The surface that this nanobody covered on RelE, a bacterial addiction module toxin, was mostly helical, with a strand and a short stretch of loop along one edge. It offered a mixture of hydrophobic, polar and charged side chains.

Target sequence: MAWTIDFDKKAKKEFASLEKSAQNQIDKFLLKLMKSVNPRQFGEALKGNMQSFWRYRVGDYRLICSIHDKVLIVVVLRVKHRKEVYKKNI

Starting nanobody: QVQLVESGGGSVQAGGSLRLSCAASGSIFSSASMAWFRQAPGKGREGVAVIRDDKGYADAVKGRFTISQDNAKNTLYLQMNSLKPEDTAMYYCAAVLSYRDPGALFDASNYLYWGQGTQVTVSS

Predicted structure:
Amino acid sequence: MAWTIDFDKKAKKEFASLEKSAQNQIDKFLLKLMKSVNPRQFGEALKGNMQSFWRYRVGDYRLICSIHDKVLIVVVLRVKHRKEVYKKNI
Amino acid sequence: QVQLVESGGGSVQAGGSLRLSCAASGSIFSSASMAWFRQAPGKGREGVAVIRDDKGYADAVKGRFTISQDNAKNTLYLQMNSLKPEDTAMYYCAAVLSYRDPGALFDASNYLYWGQGTQVTVSS
């Protein structure tokens, strides 16, 4: 059993702007998520104990995802550089 | 681990047909962009056909080649009809999970997972 990885429209735009090495690093991480029994194990919940929204740390980047257990889909919603995350959270 | 294994290559006379298959280990096809590339002797690796949401073809093969996939079998296909001697090449299956713009899918540098290739030889 494997998870399907999909990309939201905004995440597609953000991902396309990355240098190729960053794209490749994230690709290898997404393969790990796809093959996992529990994709939540590699990251952390956003804003408390919400089960559907998850953040992953991949090198200098943060992936914000929604996890859809009934259909076994992880949707990448955002791809942000860690410095952009700090700026926005302050 | 992603493994891609091509099969179905061989020798055929011009005008003939071949069907290439690419079997993947694991469930990559539901998430990946997939492609066929080819490399003739003394030349670079060129994109032949691509698929993610839509199908795309190099001009040289439009109308003759058809890309398809069967997610239940984890298999990518290339049906090659009306083969010409210039189609002679090593054919490679390739994949990438992360999003890439449709125009970039013909660029071999965007693919992370590759098969070992299957030889297609078209004699006149």

Residues are numbered sequentially along each chain, not by an antibody scheme. At the outset, the binder's first complementarity-determining loop, CDR1, lay against target Thr4, Ile5 and Met34, while CDR3 reached from target Phe7 across the helical residues between Lys12 and Met34. Each round made one substitution in the best nanobody design so far. All structures and binding outcomes described here were predicted, not measured.

## Round 1: Arg100Asn

Binder Arg100, in CDR3, lay against target Gln23 and hydrogen-bonded to Asn24. With Arg100Asn, predicted affinity fell far below that of the starting design. The variant could not be placed reliably on the target. Asparagine is shorter and uncharged, so it probably could not reach the partners that arginine had.

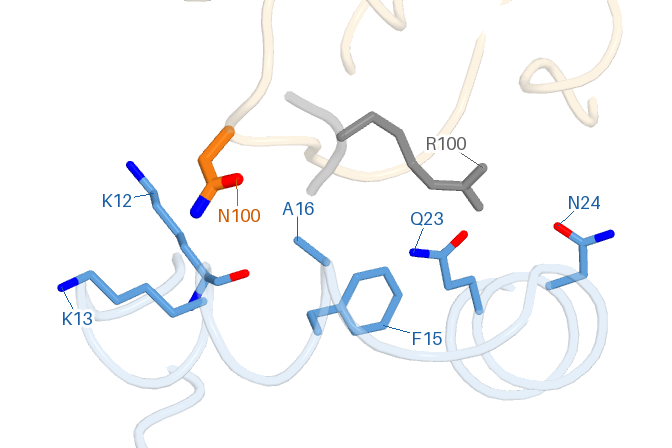
Arg100Asn laid onto the earlier design's pose, with the old side chain gray, the new one orange, and target residues including Phe15, Gln23 and Asn24 blue. The close-ups each come from a single predicted structure, whose polar contacts are dashed; the discussion ignores those that don't recur across predictions.

## Round 2: Leu112Val

Leu112 of CDR3 rested on target Asn24 and Asp27. As a result of Leu112Val, computed affinity declined. Valine touched both residues and also target Lys28, so the contacts alone did not explain the decline. Its shorter, β-branched shape may have fitted less well.

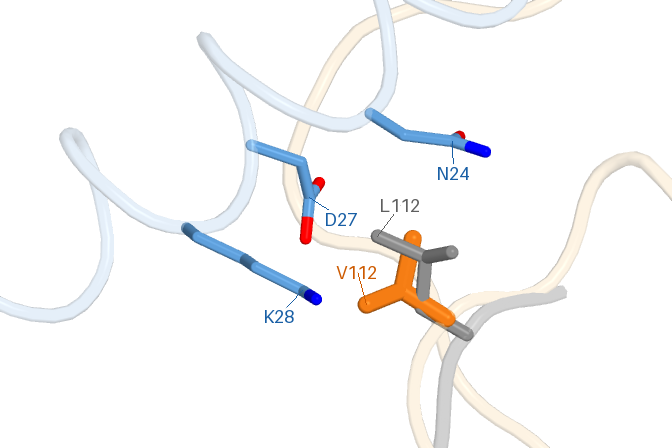
Leu112Val beside target Asn24, Asp27 and Lys28.

## Round 3: Tyr99Met

The binder's Tyr99, also in CDR3, packed against target Phe7 and Lys12. The Tyr99Met variant showed much poorer predicted binding. Methionine kept both partners, and binder Val96 gained a contact with target Asp27. A flexible chain may have been a poor replacement for a flat, rigid ring, even among the same neighbors.

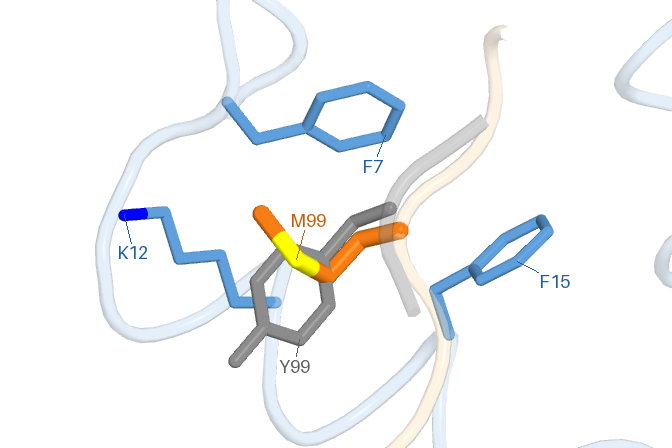
Tyr99Met with target Phe7, Lys12 and Phe15.

## Round 4: Tyr99Val

Tyr99Val put a small branched side chain in place of the ring that met target Phe7 and Lys12. The prediction was reduced binding. Both contacts persisted, and binder Leu112 added one with target Lys28. Loss of the ring was again a plausible cause, although the contacts did not reveal why valine cost less than methionine.

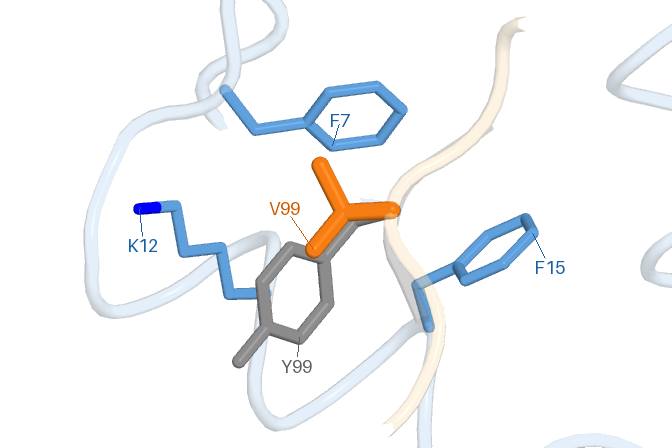
Tyr99Val with target Phe7, Lys12 and Phe15.

## Round 5: Ser30Gln

In CDR1, Ser30 formed a hydrogen bond with target Thr4. For the binder carrying Ser30Gln, modelled association was on par with the best design so far. Glutamine made the same bond, suggesting that this site accepted polar groups of different lengths. Serine was kept.

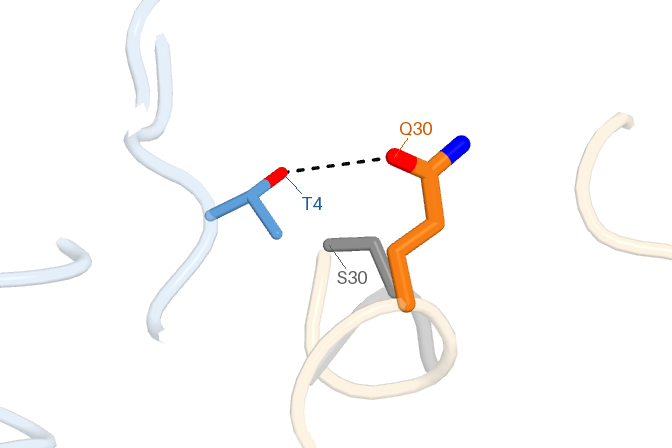
Ser30Gln next to target Thr4.

## Round 6: Leu112Arg

Leu112Arg introduced a positive charge where the binder's leucine lay on target Asn24 and Asp27. Binding was computed to be much weaker, and no dependable arrangement of the complex emerged. A nearby aspartate was evidently not enough to make arginine welcome. Together with the valine result, this suggested a preference for leucine's size and nonpolar shape.

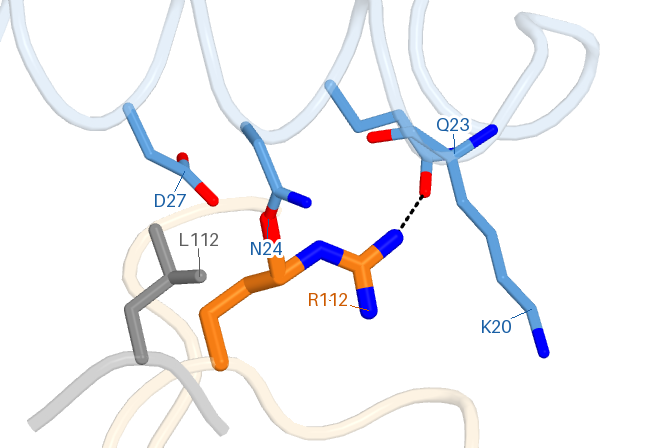
Leu112Arg with target Lys20, Gln23, Asn24 and Asp27.

## Round 7: Arg100Tyr

Arg100Tyr exchanged the arginine that engaged target Gln23 and Asn24 for an aromatic residue. Predicted affinity diminished relative to the best design so far.

Tyrosine packed against target Phe15 and Gln23 but made no hydrogen bond to Asn24. Elsewhere, binder Leu97 traded target Met34 for Leu30, binder Asn110 hydrogen-bonded to target Lys20, and binder Leu112 reached target Lys28. The ring seemed to replace some of arginine's packing without supplying its polar interactions.

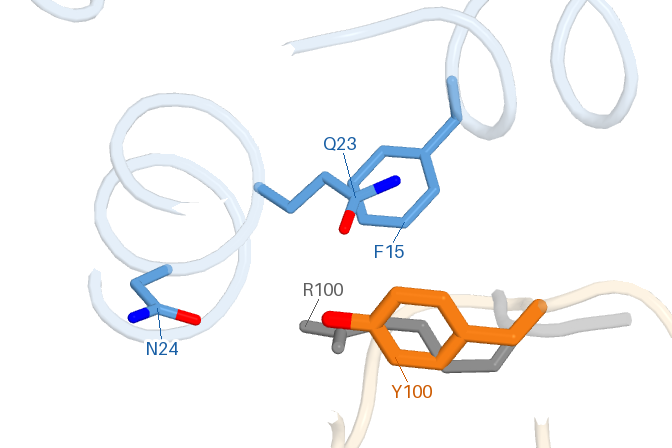
Arg100Tyr with target Phe15, Gln23 and Asn24.

## Round 8: Arg52Gln

Arg52, in CDR2, only grazed target Phe7. With Arg52Gln, modelled affinity was neither gained nor lost. Glutamine had no consistent contact with the target, as would suit a peripheral position. The starting sequence remained the best design so far.

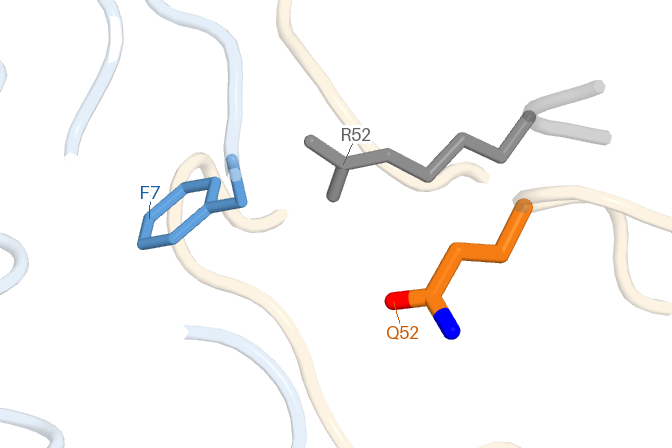
Arg52Gln near target Phe7.

## Round 9: Ser98Gly

Ser98 of CDR3 touched target Phe15 and Asp27, hydrogen-bonding to the aspartate through both side chain and backbone. The Ser98Gly variant showed better predicted binding, and the substitution was carried forward.

Glycine retained only the backbone bond, but its neighbors gained contacts: binder Leu97 with target Leu30, and binder Tyr99 with target Ala16. Glycine takes little room and allows unusual backbone angles, so it may have let the loop settle more closely, more than repaying the lost hydroxyl.

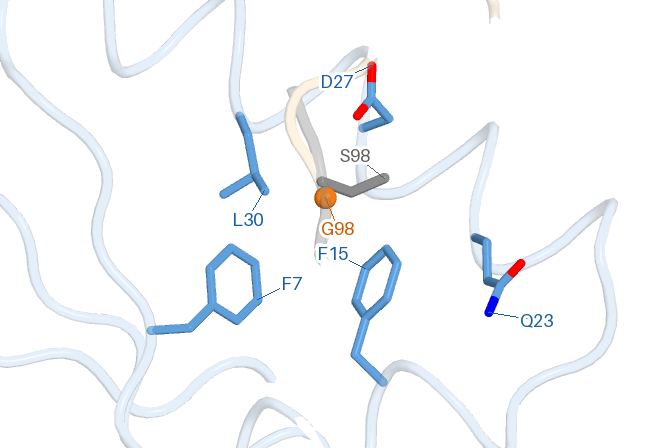
Ser98Gly with target Phe7, Phe15, Gln23, Asp27 and Leu30.

## Round 10: Tyr99Phe

Binder Tyr99 now lay against target Phe7, Lys12 and Ala16, and Tyr99Phe removed its hydroxyl. The prediction was essentially no change in binding, so tyrosine stayed. Phenylalanine kept only the contact with target Lys12. Set against methionine and valine, it suggested that the ring mattered more than the hydroxyl.

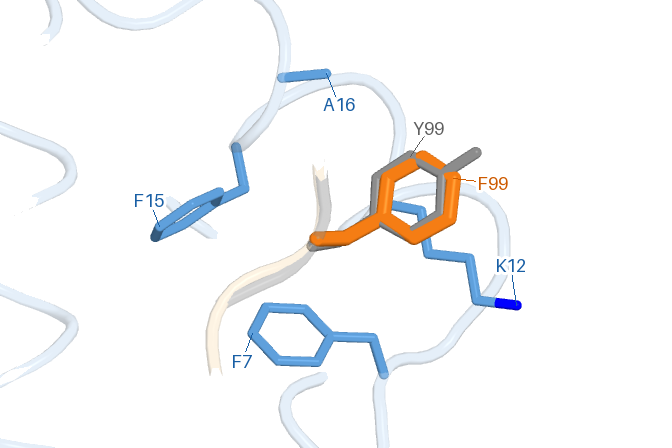
Tyr99Phe with target Phe7, Lys12, Phe15 and Ala16.

## Round 11: Arg100Asn with Gly98

In the glycine-containing loop, binder Arg100 packed against target Phe15 and Gln23 and hydrogen-bonded to Gln23 and Asn24. For the binder carrying Arg100Asn, predicted association was strongly disfavored relative to the best design so far. Asparagine merely brushed target Gln23, supporting the idea that this position needed a long side chain.

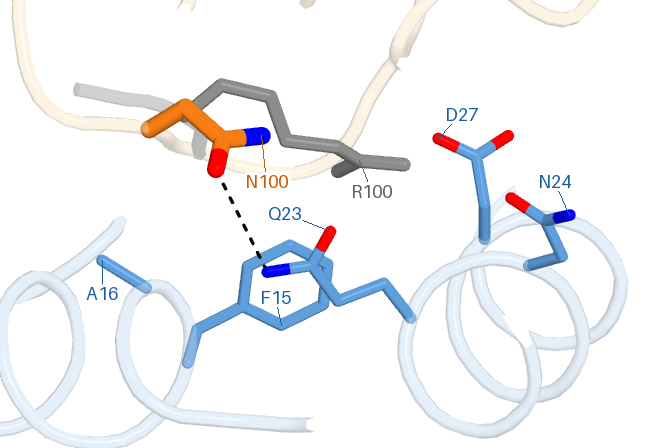
Arg100Asn with target Phe15, Ala16, Gln23, Asn24 and Asp27.

## Round 12: Asp107Ser

Asp107 of CDR3 formed a salt bridge with target Lys20. Computed binding for Asp107Ser was about unaltered, and aspartate was retained. Serine scarcely reached the lysine, so the bridge apparently contributed little. This is common where water competes for both charges.

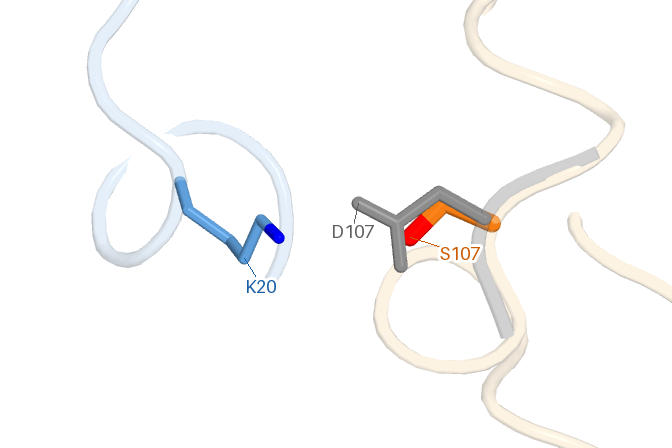
Asp107Ser near target Lys20.

## Round 13: Tyr113Phe

Tyr113, at the end of CDR3, rested on target Leu31; its initial hydrogen bond to target Asp27 was no longer seen. With Tyr113Phe, predicted affinity improved, and this variant became the best design so far.

Phenylalanine kept the same packing, so the contacts gave no direct explanation. One possibility was that a hydroxyl without a partner on the target had been costly to withdraw from water.

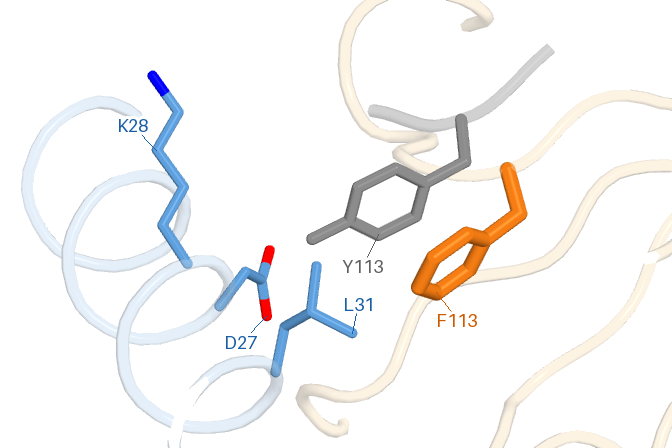
Tyr113Phe with target Asp27, Lys28 and Leu31.

## Round 14: Tyr99Val with Gly98 and Phe113

In the updated binder, Tyr99 contacted target Lys12 and Ala16. As a result of Tyr99Val, predicted affinity dropped. Valine touched target Phe7 and Lys12 but missed Ala16. The apparent preference for an aromatic ring had thus survived the changes elsewhere in CDR3.

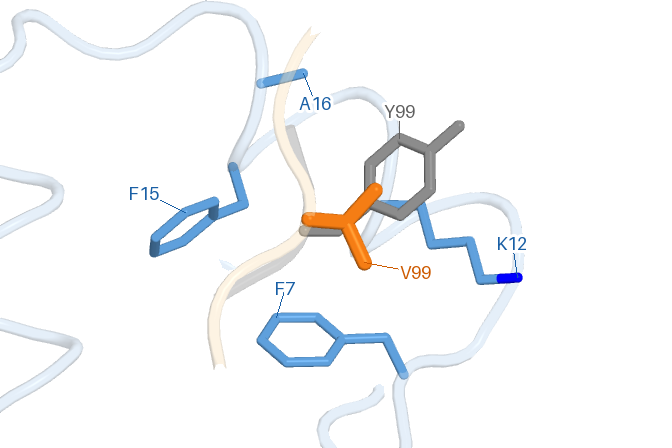
Tyr99Val with target Phe7, Lys12, Phe15 and Ala16.

## Round 15: Ser27Phe

Ser27 of CDR1 sat against target Met34. The Ser27Phe variant showed poorer modelled binding. Phenylalanine still met the methionine, but binder Ser30 lost its hydrogen bond to target Thr4, and binder Ser31 its packing against target Ile5. The bulky ring probably shifted CDR1 away from the target's strand.

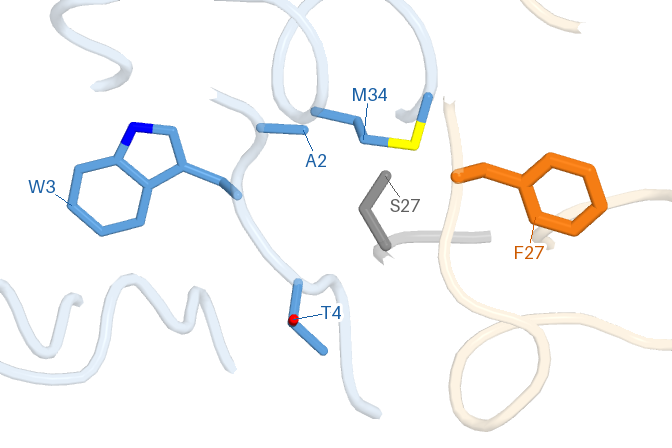
Ser27Phe with target Ala2, Trp3, Thr4 and Met34.

## Round 16: Ser31Leu

Binder Ser31, in CDR1, packed against target Ile5 and hydrogen-bonded to its backbone. Ser31Leu was predicted to reduce binding sharply. The modelled complex was too uncertain for contacts to be assigned. Leucine's side chain could not make the hydrogen bond and may also have been too large to sit so near the strand.

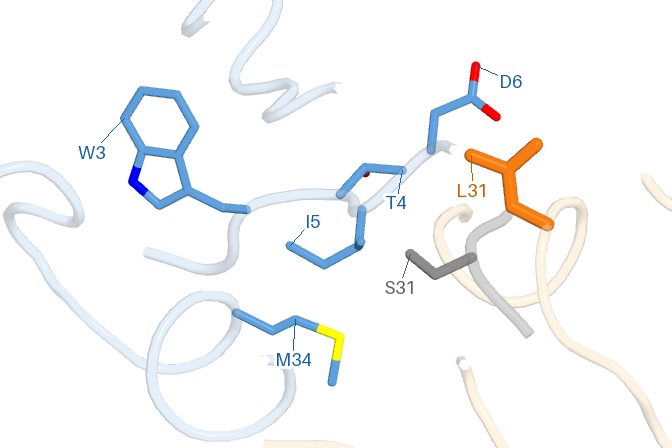
Ser31Leu with target Trp3, Thr4, Ile5, Asp6 and Met34.

## Round 17: Arg100Thr

By this stage, binder Arg100 lay along target Phe15 and Gln23, hydrogen-bonded to Asn24 and formed a salt bridge with Asp27. For the binder carrying Arg100Thr, computed association was heavily disfavored. No trustworthy placement was found. Like asparagine, threonine presumably lacked the reach and charge to serve these partners.

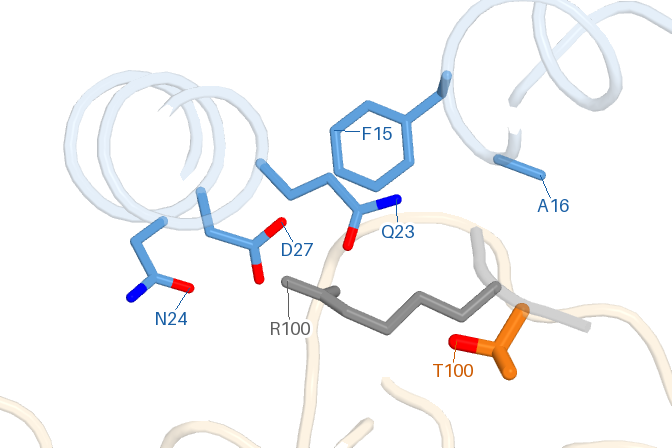
Arg100Thr with target Phe15, Ala16, Gln23, Asn24 and Asp27.

## Round 18: Ser31Gly

Ser31Gly removed the binder side chain that bonded to the backbone of target Ile5. Binding was computed to be weaker. Glycine hardly touched that isoleucine, binder Ser27 lost contact with target Met34, and binder Ser30 lost its bond to target Thr4. Since both a larger and a smaller residue fared worse, serine's hydroxyl probably helped anchor the loop.

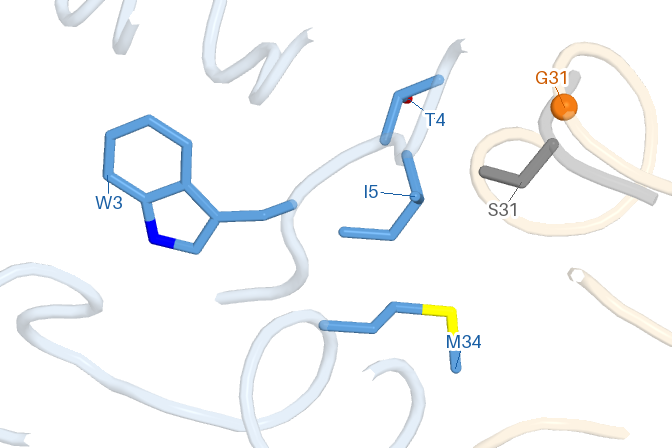
Ser31Gly with target Trp3, Thr4, Ile5 and Met34.

## Round 19: Leu97Tyr

Leu97 of CDR3 nestled against target Leu30, Leu31 and Met34. With Leu97Tyr, predicted affinity fell steeply from that of the best design so far. The variant had no well-defined position on the target. A larger ring with a polar tip was probably a poor match for this hydrophobic patch.

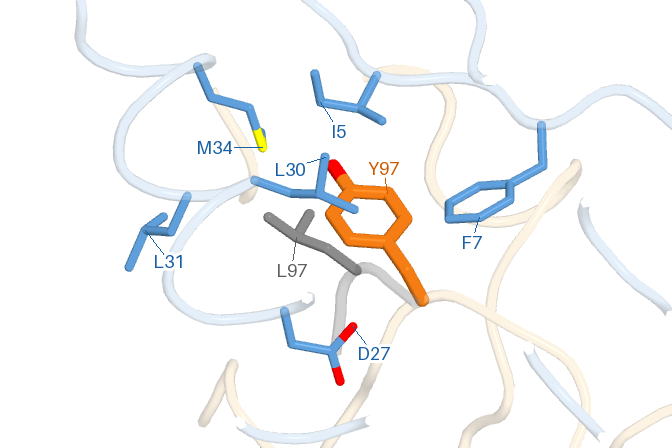
Leu97Tyr with target Ile5, Phe7, Asp27, Leu30, Leu31 and Met34.

## The final design and the target's preferences

The best design overall carried Ser98Gly and Tyr113Phe. It was predicted to bind far better than the starting nanobody, and its interface was modelled with confidence.

Final nanobody: QVQLVESGGGSVQAGGSLRLSCAASGSIFSSASMAWFRQAPGKGREGVAVIRDDKGYADAVKGRFTISQDNAKNTLYLQMNSLKPEDTAMYYCAAVLGYRDPGALFDASNYLFWGQGTQVTVSS

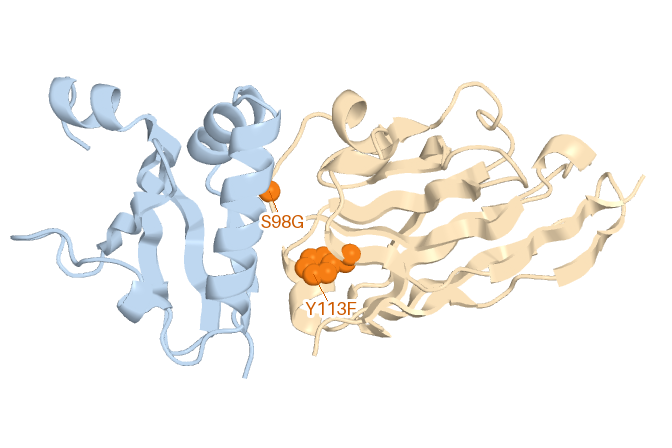
The whole final complex, with the target pale blue, the binder pale orange, and the Ser98Gly and Tyr113Phe substitutions as orange spheres.

The predictions favored a binder whose CDR3 closely matched the helical surface of RelE. Binder position 97 was well served by leucine on the target's Leu30, Leu31 and Met34 patch, and position 99 by an aromatic ring against target Lys12. Position 100 favored arginine, long enough to lie along target Phe15 and Gln23 while engaging Asn24 and Asp27. Leucine was preferred at binder position 112, beside target Asp27. Glycine at 98 and phenylalanine at 113 each improved predicted binding while removing a hydroxyl and keeping, respectively, a backbone bond to target Asp27 and packing against target Leu31.

Along the target's strand, the predictions favored a small hydrogen-bonding side chain at binder position 31, directed at the backbone of target Ile5. Binder positions 30, 52 and 107 tolerated the polar replacements tried. The final model also paired binder Asp53 with target Lys12 in a salt bridge, whose importance went untested.

The computed results argued against bulk at binder positions 27, 31 and 97, loss of the hydroxyl at 31 or the ring at 99, short neutral residues at 100, and valine or arginine at 112. Added contacts alone were an unreliable guide, since several variants gained them while losing predicted affinity.